# Designing a nanobody against ubiquitin-like protein ATG12

Target, metazoan ATG12: MYFISVNVLLKAAGDAPILKKKKYTLERNKRIAYISTFLSKLIKLESGESIFLYVNQSFAPALDSEVGSVFDCFGSDGKLVLHYCKSQAWG

Starting nanobody (both chains are numbered sequentially): QVQLVESGGGPVEAGGSLRLSCAASGRTSDDNVYAWFRQAPGKEREFLSVLYWGIGLTSIADSVKGRFTMSRDPAKITVYLQMNGLKPEDTAVYYCAAGRFRGGFLADDENKYDDWGQGTQVTVSS

Co-folded model of the target and the binder:
């Protein structure tokens, strides 16, 4: 069985740090939660902070969704754009 | 300590393809990060790609995007660099490197990698 990968572009929103490298490739079967976990570790969040992921115009994909499924529904120009921020709009 | 052994280099004609392998052993864990670098004669070492082992997430340098891809085989604890559309300027020694993923990690900084392979020579003829 071949694992097809998808291209993901991670863009900072709000007060989140801008990453030096924004373009990534991830196997389709990985869950959105893996991206959240990756960002949390890379950014070194302070106690009580969380990373939240949003597709384009601010809806949050389910963390247990496969990234490939999100890509199929919301990808454009061969990539899925995800915005990340450190806190939700309401705290 | 991670031991890294590269293979798959050699001569290749322009436009051709090669797949480099890097077999890892020793301290292999989910928090390991593996990267490919290359060094052409008289030049500084150049970052090519990174793979975050625990998540299987990869990133590739813009200079080789569309031509090179990085992948892994979890069963063999091996990372690969698939190189397509090779050009004479791709001639270099290619190195596999391993480090640990932690906060503030800079994938293109060779000083963030603790363990290095011997390198494998790729020579692209015109």
């Amino acid at each position: 069985m071949y694992f097809i990968s998808v291209n993901v572009l991670l863009k900072a929103a709000g007060d989140a740090p801008i990453l030096k490298k924004k373009k990534y490739t991830l196997e389709r079967n990985k869950r959105i939660a893996y991206i959240s976990t990756f960002l949390s570790k890379l950014i070194k969040l302070e106690s009580g902070e969380s990373i939240f992921l949003y597709v384009n115009q601010s809806f949050a994909p389910a963390l247990d969704s496969e990234v490939g499924s999100v890509f199929d529904c919301f990808g454009s120009d061969g990539k899925l754009v995800l915005h990340y921020c450190k806190s939700q709009a309401w705290g | 300590q991670v031991q890294l052994v590269e293979s798959g280099g050699g001569p290749v004609e322009a436009g051709g393809s090669l797949r480099l392998s890097c077999a890892a052993s020793g301290r292999t864990s989910d928090d390991n990060v593996y990267a490919w670098f290359r060094q052409a004669p008289g030049k500084e070492r150049e970052f090519l790609s990174v793979l975050y082992w625990g998540i299987g997430l990869t990133s590739i340098a813009d200079s080789v995007k569309g031509r090179f891809t990085m992948s892994r085989d979890p069963a063999k604890i091996t990372v690969y660099l698939q190189m397509n559309g090779l050009k004479p300027e791709d001639t270099a020694v290619y190195y596999c490197a391993a480090g640990r993923f932690r906060g503030g990690f800079l994938a293109d900084d060779e000083n963030k990698y603790d363990d290095w392979g011997q390198g494998t020579q790729v020579t692209v003829s015109s």

All structures here are computed, and each mutation's effect is inferred from a predicted interface rather than measured.

## Trial 1: Gly104Arg

Problem: With the starting nanobody as the current lead, what does Gly104Arg in CDR3 do?

Solution: The variant is predicted to bind far worse and is dropped. Gly104 lightly brushes the target's Leu42 and Lys44, while the arginine variant cannot be placed reliably on the target. A long, positive side chain may lack room here, and the nearby lysine could repel it.

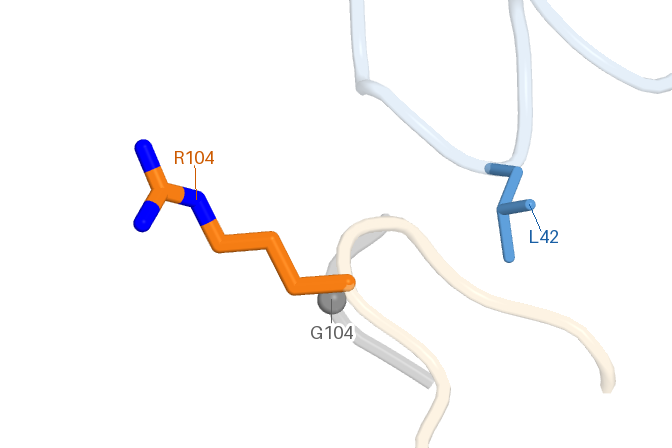
Gly104Arg beside the target's Leu42, with the old side chain in gray, the new one in orange and target residues in blue. Throughout, dashed lines are the polar contacts of just the one model drawn; a bond that most other predictions lack is treated as absent in the text.

## Trial 2: Thr58Tyr

Problem: How does the design respond to Thr58Tyr in CDR2?

Solution: Predicted binding is better, and this becomes the current lead. Thr58 makes a backbone-to-backbone hydrogen bond with Thr25, on a strand of the target. Tyrosine preserves that bond and also rests against Thr25, which may help by covering more surface. Elsewhere, the binder's Arg19 gains a hydrogen bond to the target's Tyr2.

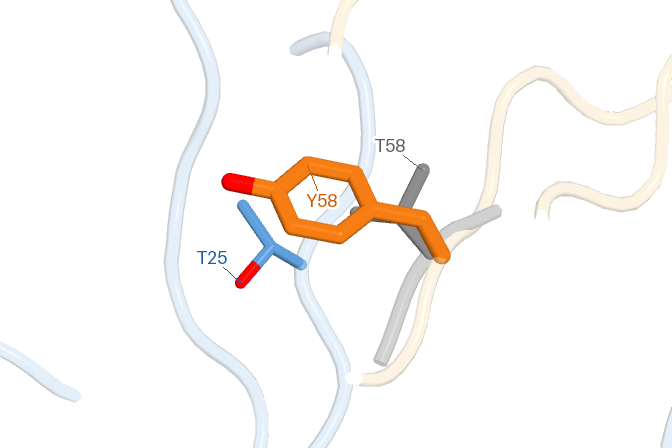
Thr58Tyr with the target's Thr25.

## Trial 3: Tyr58Ser

Problem: What follows from Tyr58Ser, a smaller side chain at the same CDR2 position?

Solution: Binding is predicted to be about the same, so Tyr58 stays. Serine retains the backbone bond to the target's Thr25 but gives up the side-chain packing. The binder's Arg19 loses its bond to Tyr2, while its Gly104 gains a backbone bond with the target's Leu42. These changes may offset one another, but the ring is evidently not essential.

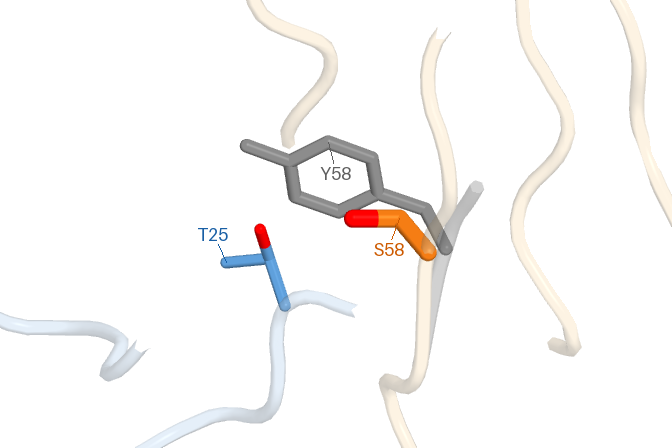
Tyr58Ser with the target's Thr25.

## Trial 4: Tyr58Val

Problem: How does Tyr58Val, a branched hydrophobic residue in CDR2, compare with the current lead?

Solution: It is predicted to bind worse and is set aside. The backbone bond to the target's Thr25 survives and the packing disappears. Serine loses that packing too without a penalty, so this contact alone does not explain the result.

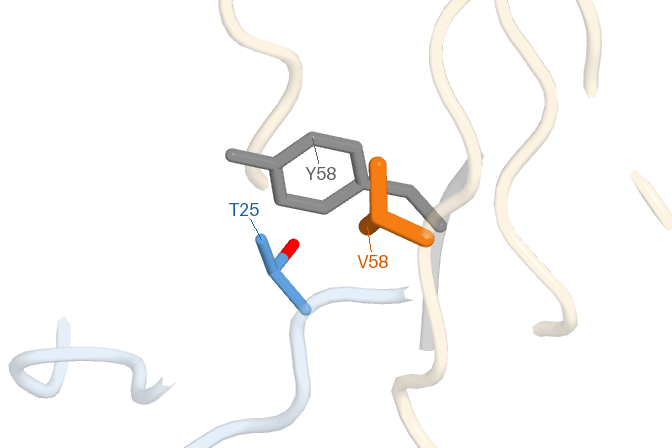
Tyr58Val with the target's Thr25.

## Trial 5: Tyr52Asn and Asp108Asn

Problem: What happens when Tyr52Asn in CDR2 is combined with Asp108Asn in CDR3?

Solution: The pair is predicted to bind far worse, and neither mutation is kept. In the current lead, Tyr52 lies against Phe38 on the target's helix, and Asp108 forms a salt bridge with the target's Lys20. The variant has no dependable bound structure. Removing an aromatic surface or a complementary charge could each be costly, and this trial cannot separate them.

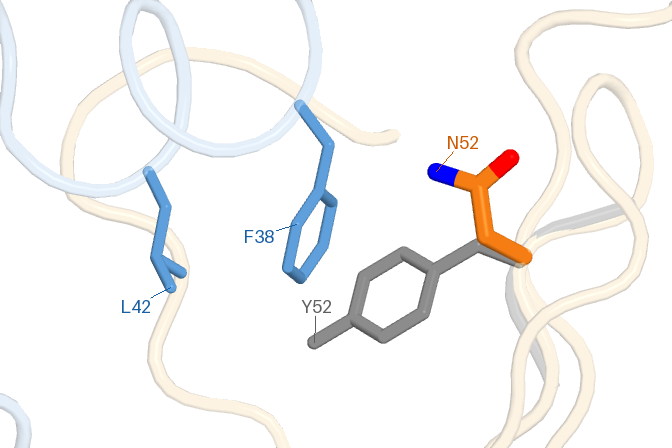
Tyr52Asn overlaid on the current lead's pose, with the target's Phe38 and Leu42.

## Trial 6: Leu57Tyr and Ser59Val

Problem: What is the joint effect of Leu57Tyr and Ser59Val, both in CDR2?

Solution: Predicted binding is far worse, so the current lead stands. Leu57 nestles among the target's Tyr24, Leu26 and Phe38, where strand meets helix. Ser59 touches Tyr24 and hydrogen-bonds to the backbone of the target's Lys23. With both replaced, the binding position becomes uncertain. Tyrosine may crowd the leucine's hydrophobic site, and valine lacks serine's hydroxyl, but either mutation could be responsible.

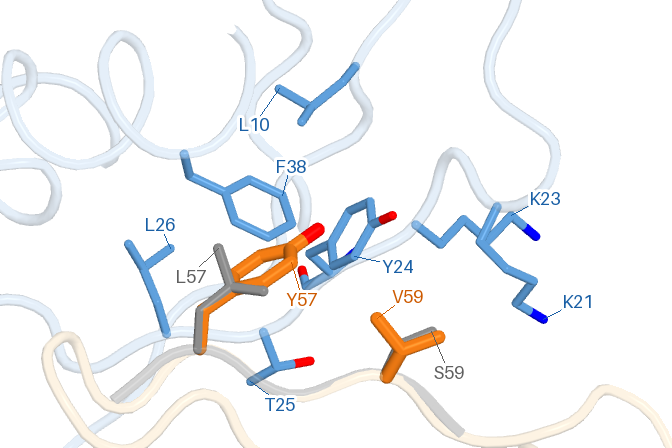
Leu57Tyr and Ser59Val overlaid on the current lead's pose, with target residues including Lys23, Tyr24, Leu26 and Phe38.

## Trial 7: Gly56Arg

Problem: How does Gly56Arg in CDR2 affect the design?

Solution: This variant is predicted to bind far worse and goes no further. Gly56 skims the target's Thr25, Leu26, Glu27 and Lys30. Arginine could in principle pair with Glu27, yet no trustworthy complex emerges. The loop may need glycine's small size or its unusual backbone flexibility.

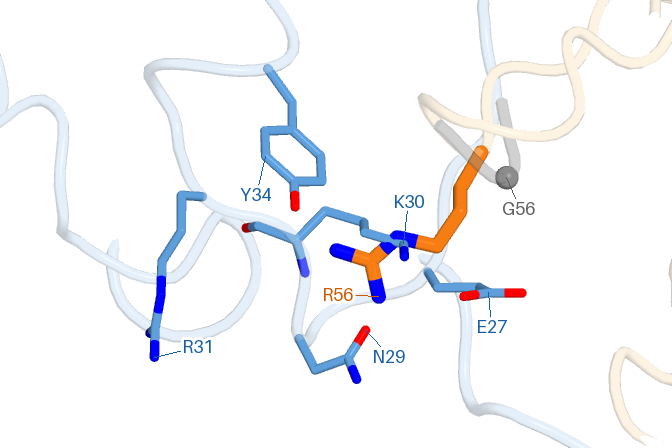
Gly56Arg overlaid on the current lead's pose, with target residues including Glu27, Lys30 and Tyr34.

## Trial 8: Tyr52Ile

Problem: What does Tyr52Ile in CDR2 do on its own?

Solution: The design is predicted to bind far worse, and Tyr52 is retained. Tyrosine's ring meets the target's Phe38, whereas the isoleucine variant finds no convincing placement. This single mutation shows that position 52 is sensitive in itself. Hydrophobicity seems insufficient, perhaps because isoleucine cannot reproduce tyrosine's flat shape, reach or hydroxyl.

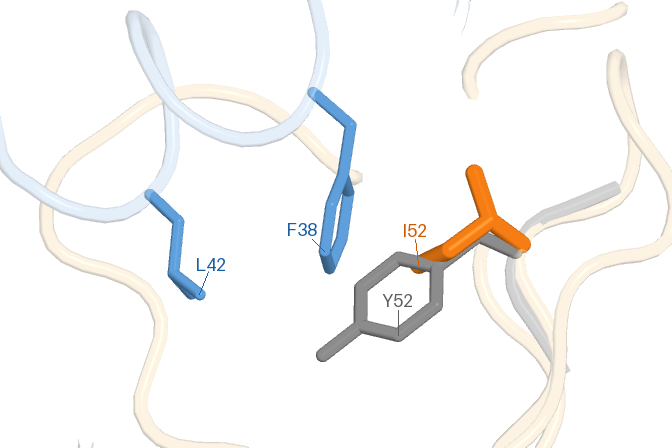
Tyr52Ile overlaid on the current lead's pose, with the target's Phe38 and Leu42.

## Trial 9: Tyr52Phe and Asp108Gln

Problem: How do Tyr52Phe in CDR2 and Asp108Gln in CDR3 fare together?

Solution: Together they are predicted to bind far worse, and both are discarded. Phenylalanine keeps a ring that could meet the target's Phe38 but lacks the hydroxyl, while glutamine cannot form Asp108's salt bridge with the target's Lys20. The modelled complex is too uncertain to show new contacts. The hydroxyl, the charge or both may matter.

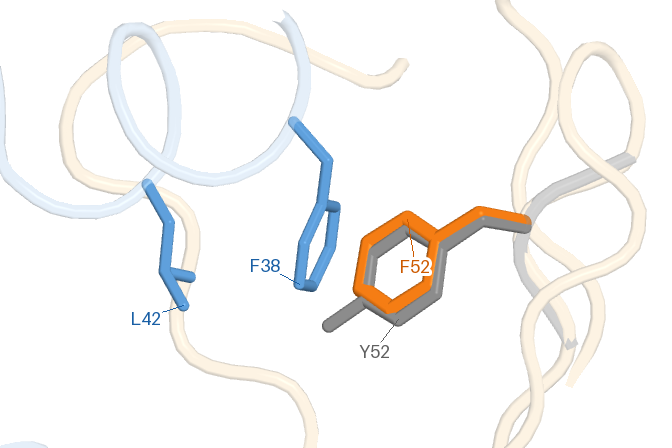
Tyr52Phe overlaid on the current lead's pose, with the target's Phe38 and Leu42.

## Trial 10: Gly103Asn

Problem: What comes of Gly103Asn in CDR3?

Solution: Predicted binding is essentially unchanged, and the mutation is not adopted. Gly103 grazes the target's Lys41 and Lys44, and asparagine makes similarly faint contact with Ser40 and Lys41. The binder's Gly104 gains a backbone bond with Lys41, while its Arg19 loses the bond to Tyr2. Position 103 appears to have room for a modest polar side chain.

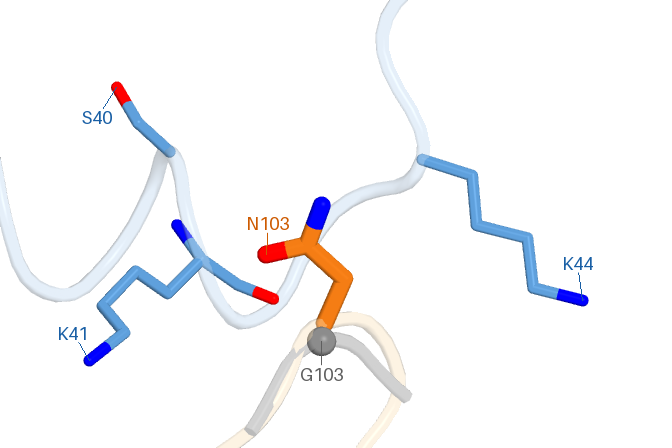
Gly103Asn with the target's Ser40, Lys41 and Lys44.

## Trial 11: Gly104Trp

Problem: How does the current lead respond to Gly104Trp in CDR3?

Solution: With tryptophan it is predicted to bind far worse, so glycine remains. Gly104 passes close to the target's Lys41, Leu42 and Lys44, and the variant has no well-defined position on the target. Since neutral tryptophan fares like charged arginine, bulk or lost backbone freedom is a likelier shared cause than charge.

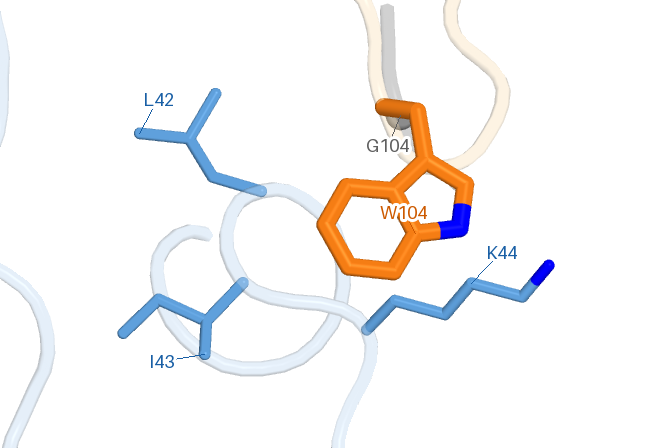
Gly104Trp with the target's Leu42, Ile43 and Lys44.

## Trial 12: Tyr58Asn

Problem: What is the effect of Tyr58Asn, which puts a polar amide in CDR2?

Solution: The variant is predicted to bind worse, leaving Tyr58 in place. Asparagine holds the backbone bond to the target's Thr25 but loses the packing, and the binder's Arg19 no longer bonds to Tyr2. Every residue tried at 58 makes that backbone bond. The contacts do not fully explain why tyrosine and serine come out ahead.

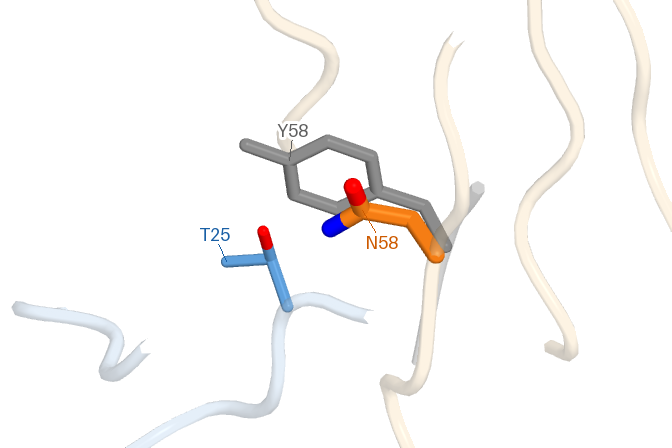
Tyr58Asn with the target's Thr25.

## Trial 13: Gly56Asp

Problem: What does Gly56Asp in CDR2 change?

Solution: Binding is predicted to be far worse, and Gly56 stays. Glycine fits lightly against the target from Thr25 to Glu27 and at Lys30. Aspartate might attract Lys30 or repel Glu27, but the variant yields no reliable complex to inspect. Both charges are now disfavored here, which suggests a constraint on space or loop shape.

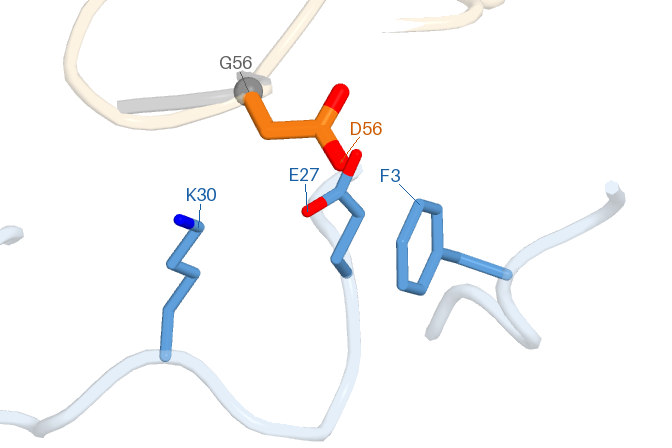
Gly56Asp overlaid on the current lead's pose, with the target's Phe3, Glu27 and Lys30.

## Trial 14: Leu106Asp

Problem: How does Leu106Asp in CDR3 compare with the current lead?

Solution: It is predicted to bind better and becomes the current lead. Leu106 has no consistent contact with the target, whereas aspartate forms a salt bridge with Lys20. An acidic side chain plausibly suits this lysine-rich target loop.

Other contacts shift too. The binder's Asp108 gains a salt bridge with the target's Lys21, its Phe47 leans against that lysine, and its Gly104 makes a backbone bond with Leu42. Meanwhile, the binder's Ile60 and Asp62 release Lys21, and its Arg19 releases Tyr2. The benefit may reflect this whole rearrangement.

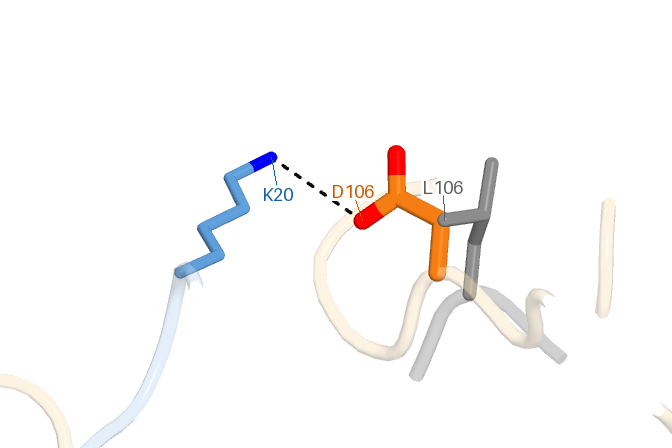
Leu106Asp with the target's Lys20.

## Trial 15: Ser59Asn

Problem: What happens with Ser59Asn in CDR2?

Solution: The prediction shows no real change in binding, so Ser59 is kept. Like serine, asparagine touches the target's Tyr24 and hydrogen-bonds to the backbone of Lys23. It also lies against the target's Lys21 and hydrogen-bonds to it. Extra polar contacts need not bring a gain, possibly because they replace bonds to water.

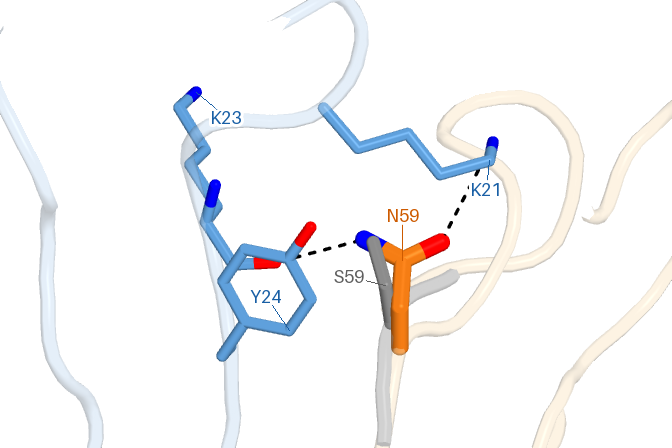
Ser59Asn with the target's Lys21, Lys23 and Tyr24.

## Trial 16: Asp31Glu

Problem: What does Asp31Glu, which lengthens an acidic side chain in CDR1, do?

Solution: The variant is predicted to bind about equally well and is not carried forward. Asp31 forms a salt bridge with the target's Lys41 in the current lead, while glutamate makes no lasting target contact. That bridge therefore seems to contribute little.

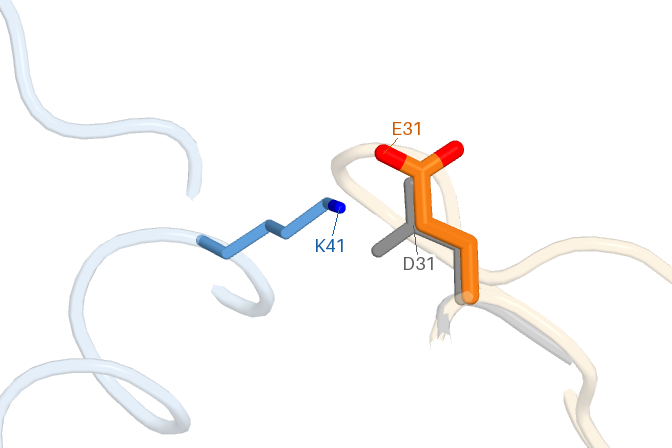
Asp31Glu with the target's Lys41.

## Trial 17: Ser59Tyr and Phe105Glu

Problem: What results from Ser59Tyr in CDR2 together with Phe105Glu in CDR3?

Solution: The pair is predicted to bind better, and both mutations enter the current lead. Tyr59 gives up serine's bond to the target's Lys23 backbone and lies against Lys21 as well as Tyr24. Phe105 only brushes the target's Leu42, whereas Glu105 fits against Leu19, Lys20 and Leu42 and hydrogen-bonds to the backbone of Lys20 and Lys21.

The binder's Asp106 and Asp108 lose their salt bridges with Lys20, and Asp108 adds packing against Lys21. Glutamate's carboxylate is well suited to accept bonds from backbone amides, and tyrosine offers a broad surface. Neither mutation is tested alone, so the credit belongs to the pair.

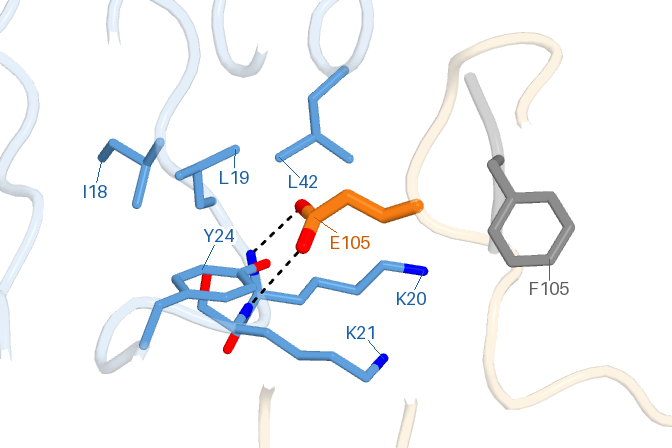
Phe105Glu with target residues including Leu19, Lys20, Lys21 and Leu42.

## The best design

The best design carries Thr58Tyr, Ser59Tyr, Phe105Glu and Leu106Asp. It is predicted to bind far better than the starting nanobody, and its interface is modelled with confidence.

Final sequence: QVQLVESGGGPVEAGGSLRLSCAASGRTSDDNVYAWFRQAPGKEREFLSVLYWGIGLYYIADSVKGRFTMSRDPAKITVYLQMNGLKPEDTAVYYCAAGRFRGGEDADDENKYDDWGQGTQVTVSS

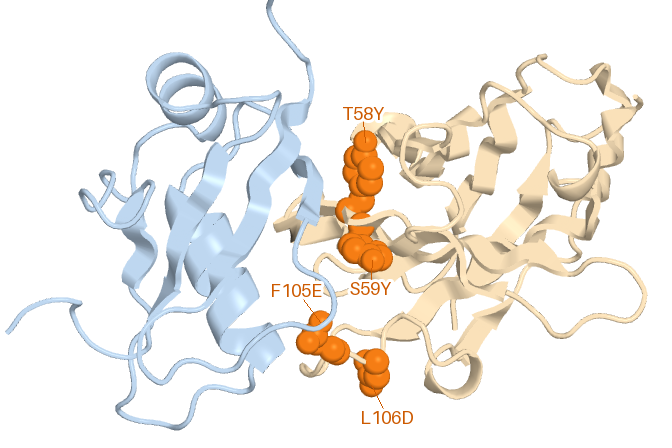
The final complex, with the target in pale blue, the binder in pale orange and side chains that differ from the start as orange spheres.

## What the predictions favor against ATG12

The predictions favor hydrophobic cover for the target's helix. The binder's Tyr52, Ile55, Leu57 and Phe101 surround Phe38, with Ile55 also reaching Tyr34 and Phe101 reaching Lys41 and Leu42. Tyr52 has the most direct support, since Ile55 and Phe101 are never mutated and Leu57 changes only in a pair.

Along the target's strand, binder position 58 supplies a backbone bond to Thr25. Tyrosine or serine is favored there over threonine, valine or asparagine. Tyr59, introduced alongside Glu105, covers the target's Lys21 and Tyr24.

Near the target's Lys20 and Lys21, the predictions favor an acidic CDR3. Glu105 engages the loop's backbone and Asp108 pairs with Lys21. Asp106 improves predicted binding when introduced, although its salt bridge does not persist.

The changes to avoid are replacing the binder's Gly56 or Gly104, where every substitution tried is predicted to bind far worse, and exchanging Tyr52 for isoleucine. Neutralizing Asp108 also looks risky, though it is tested only alongside changes at position 52.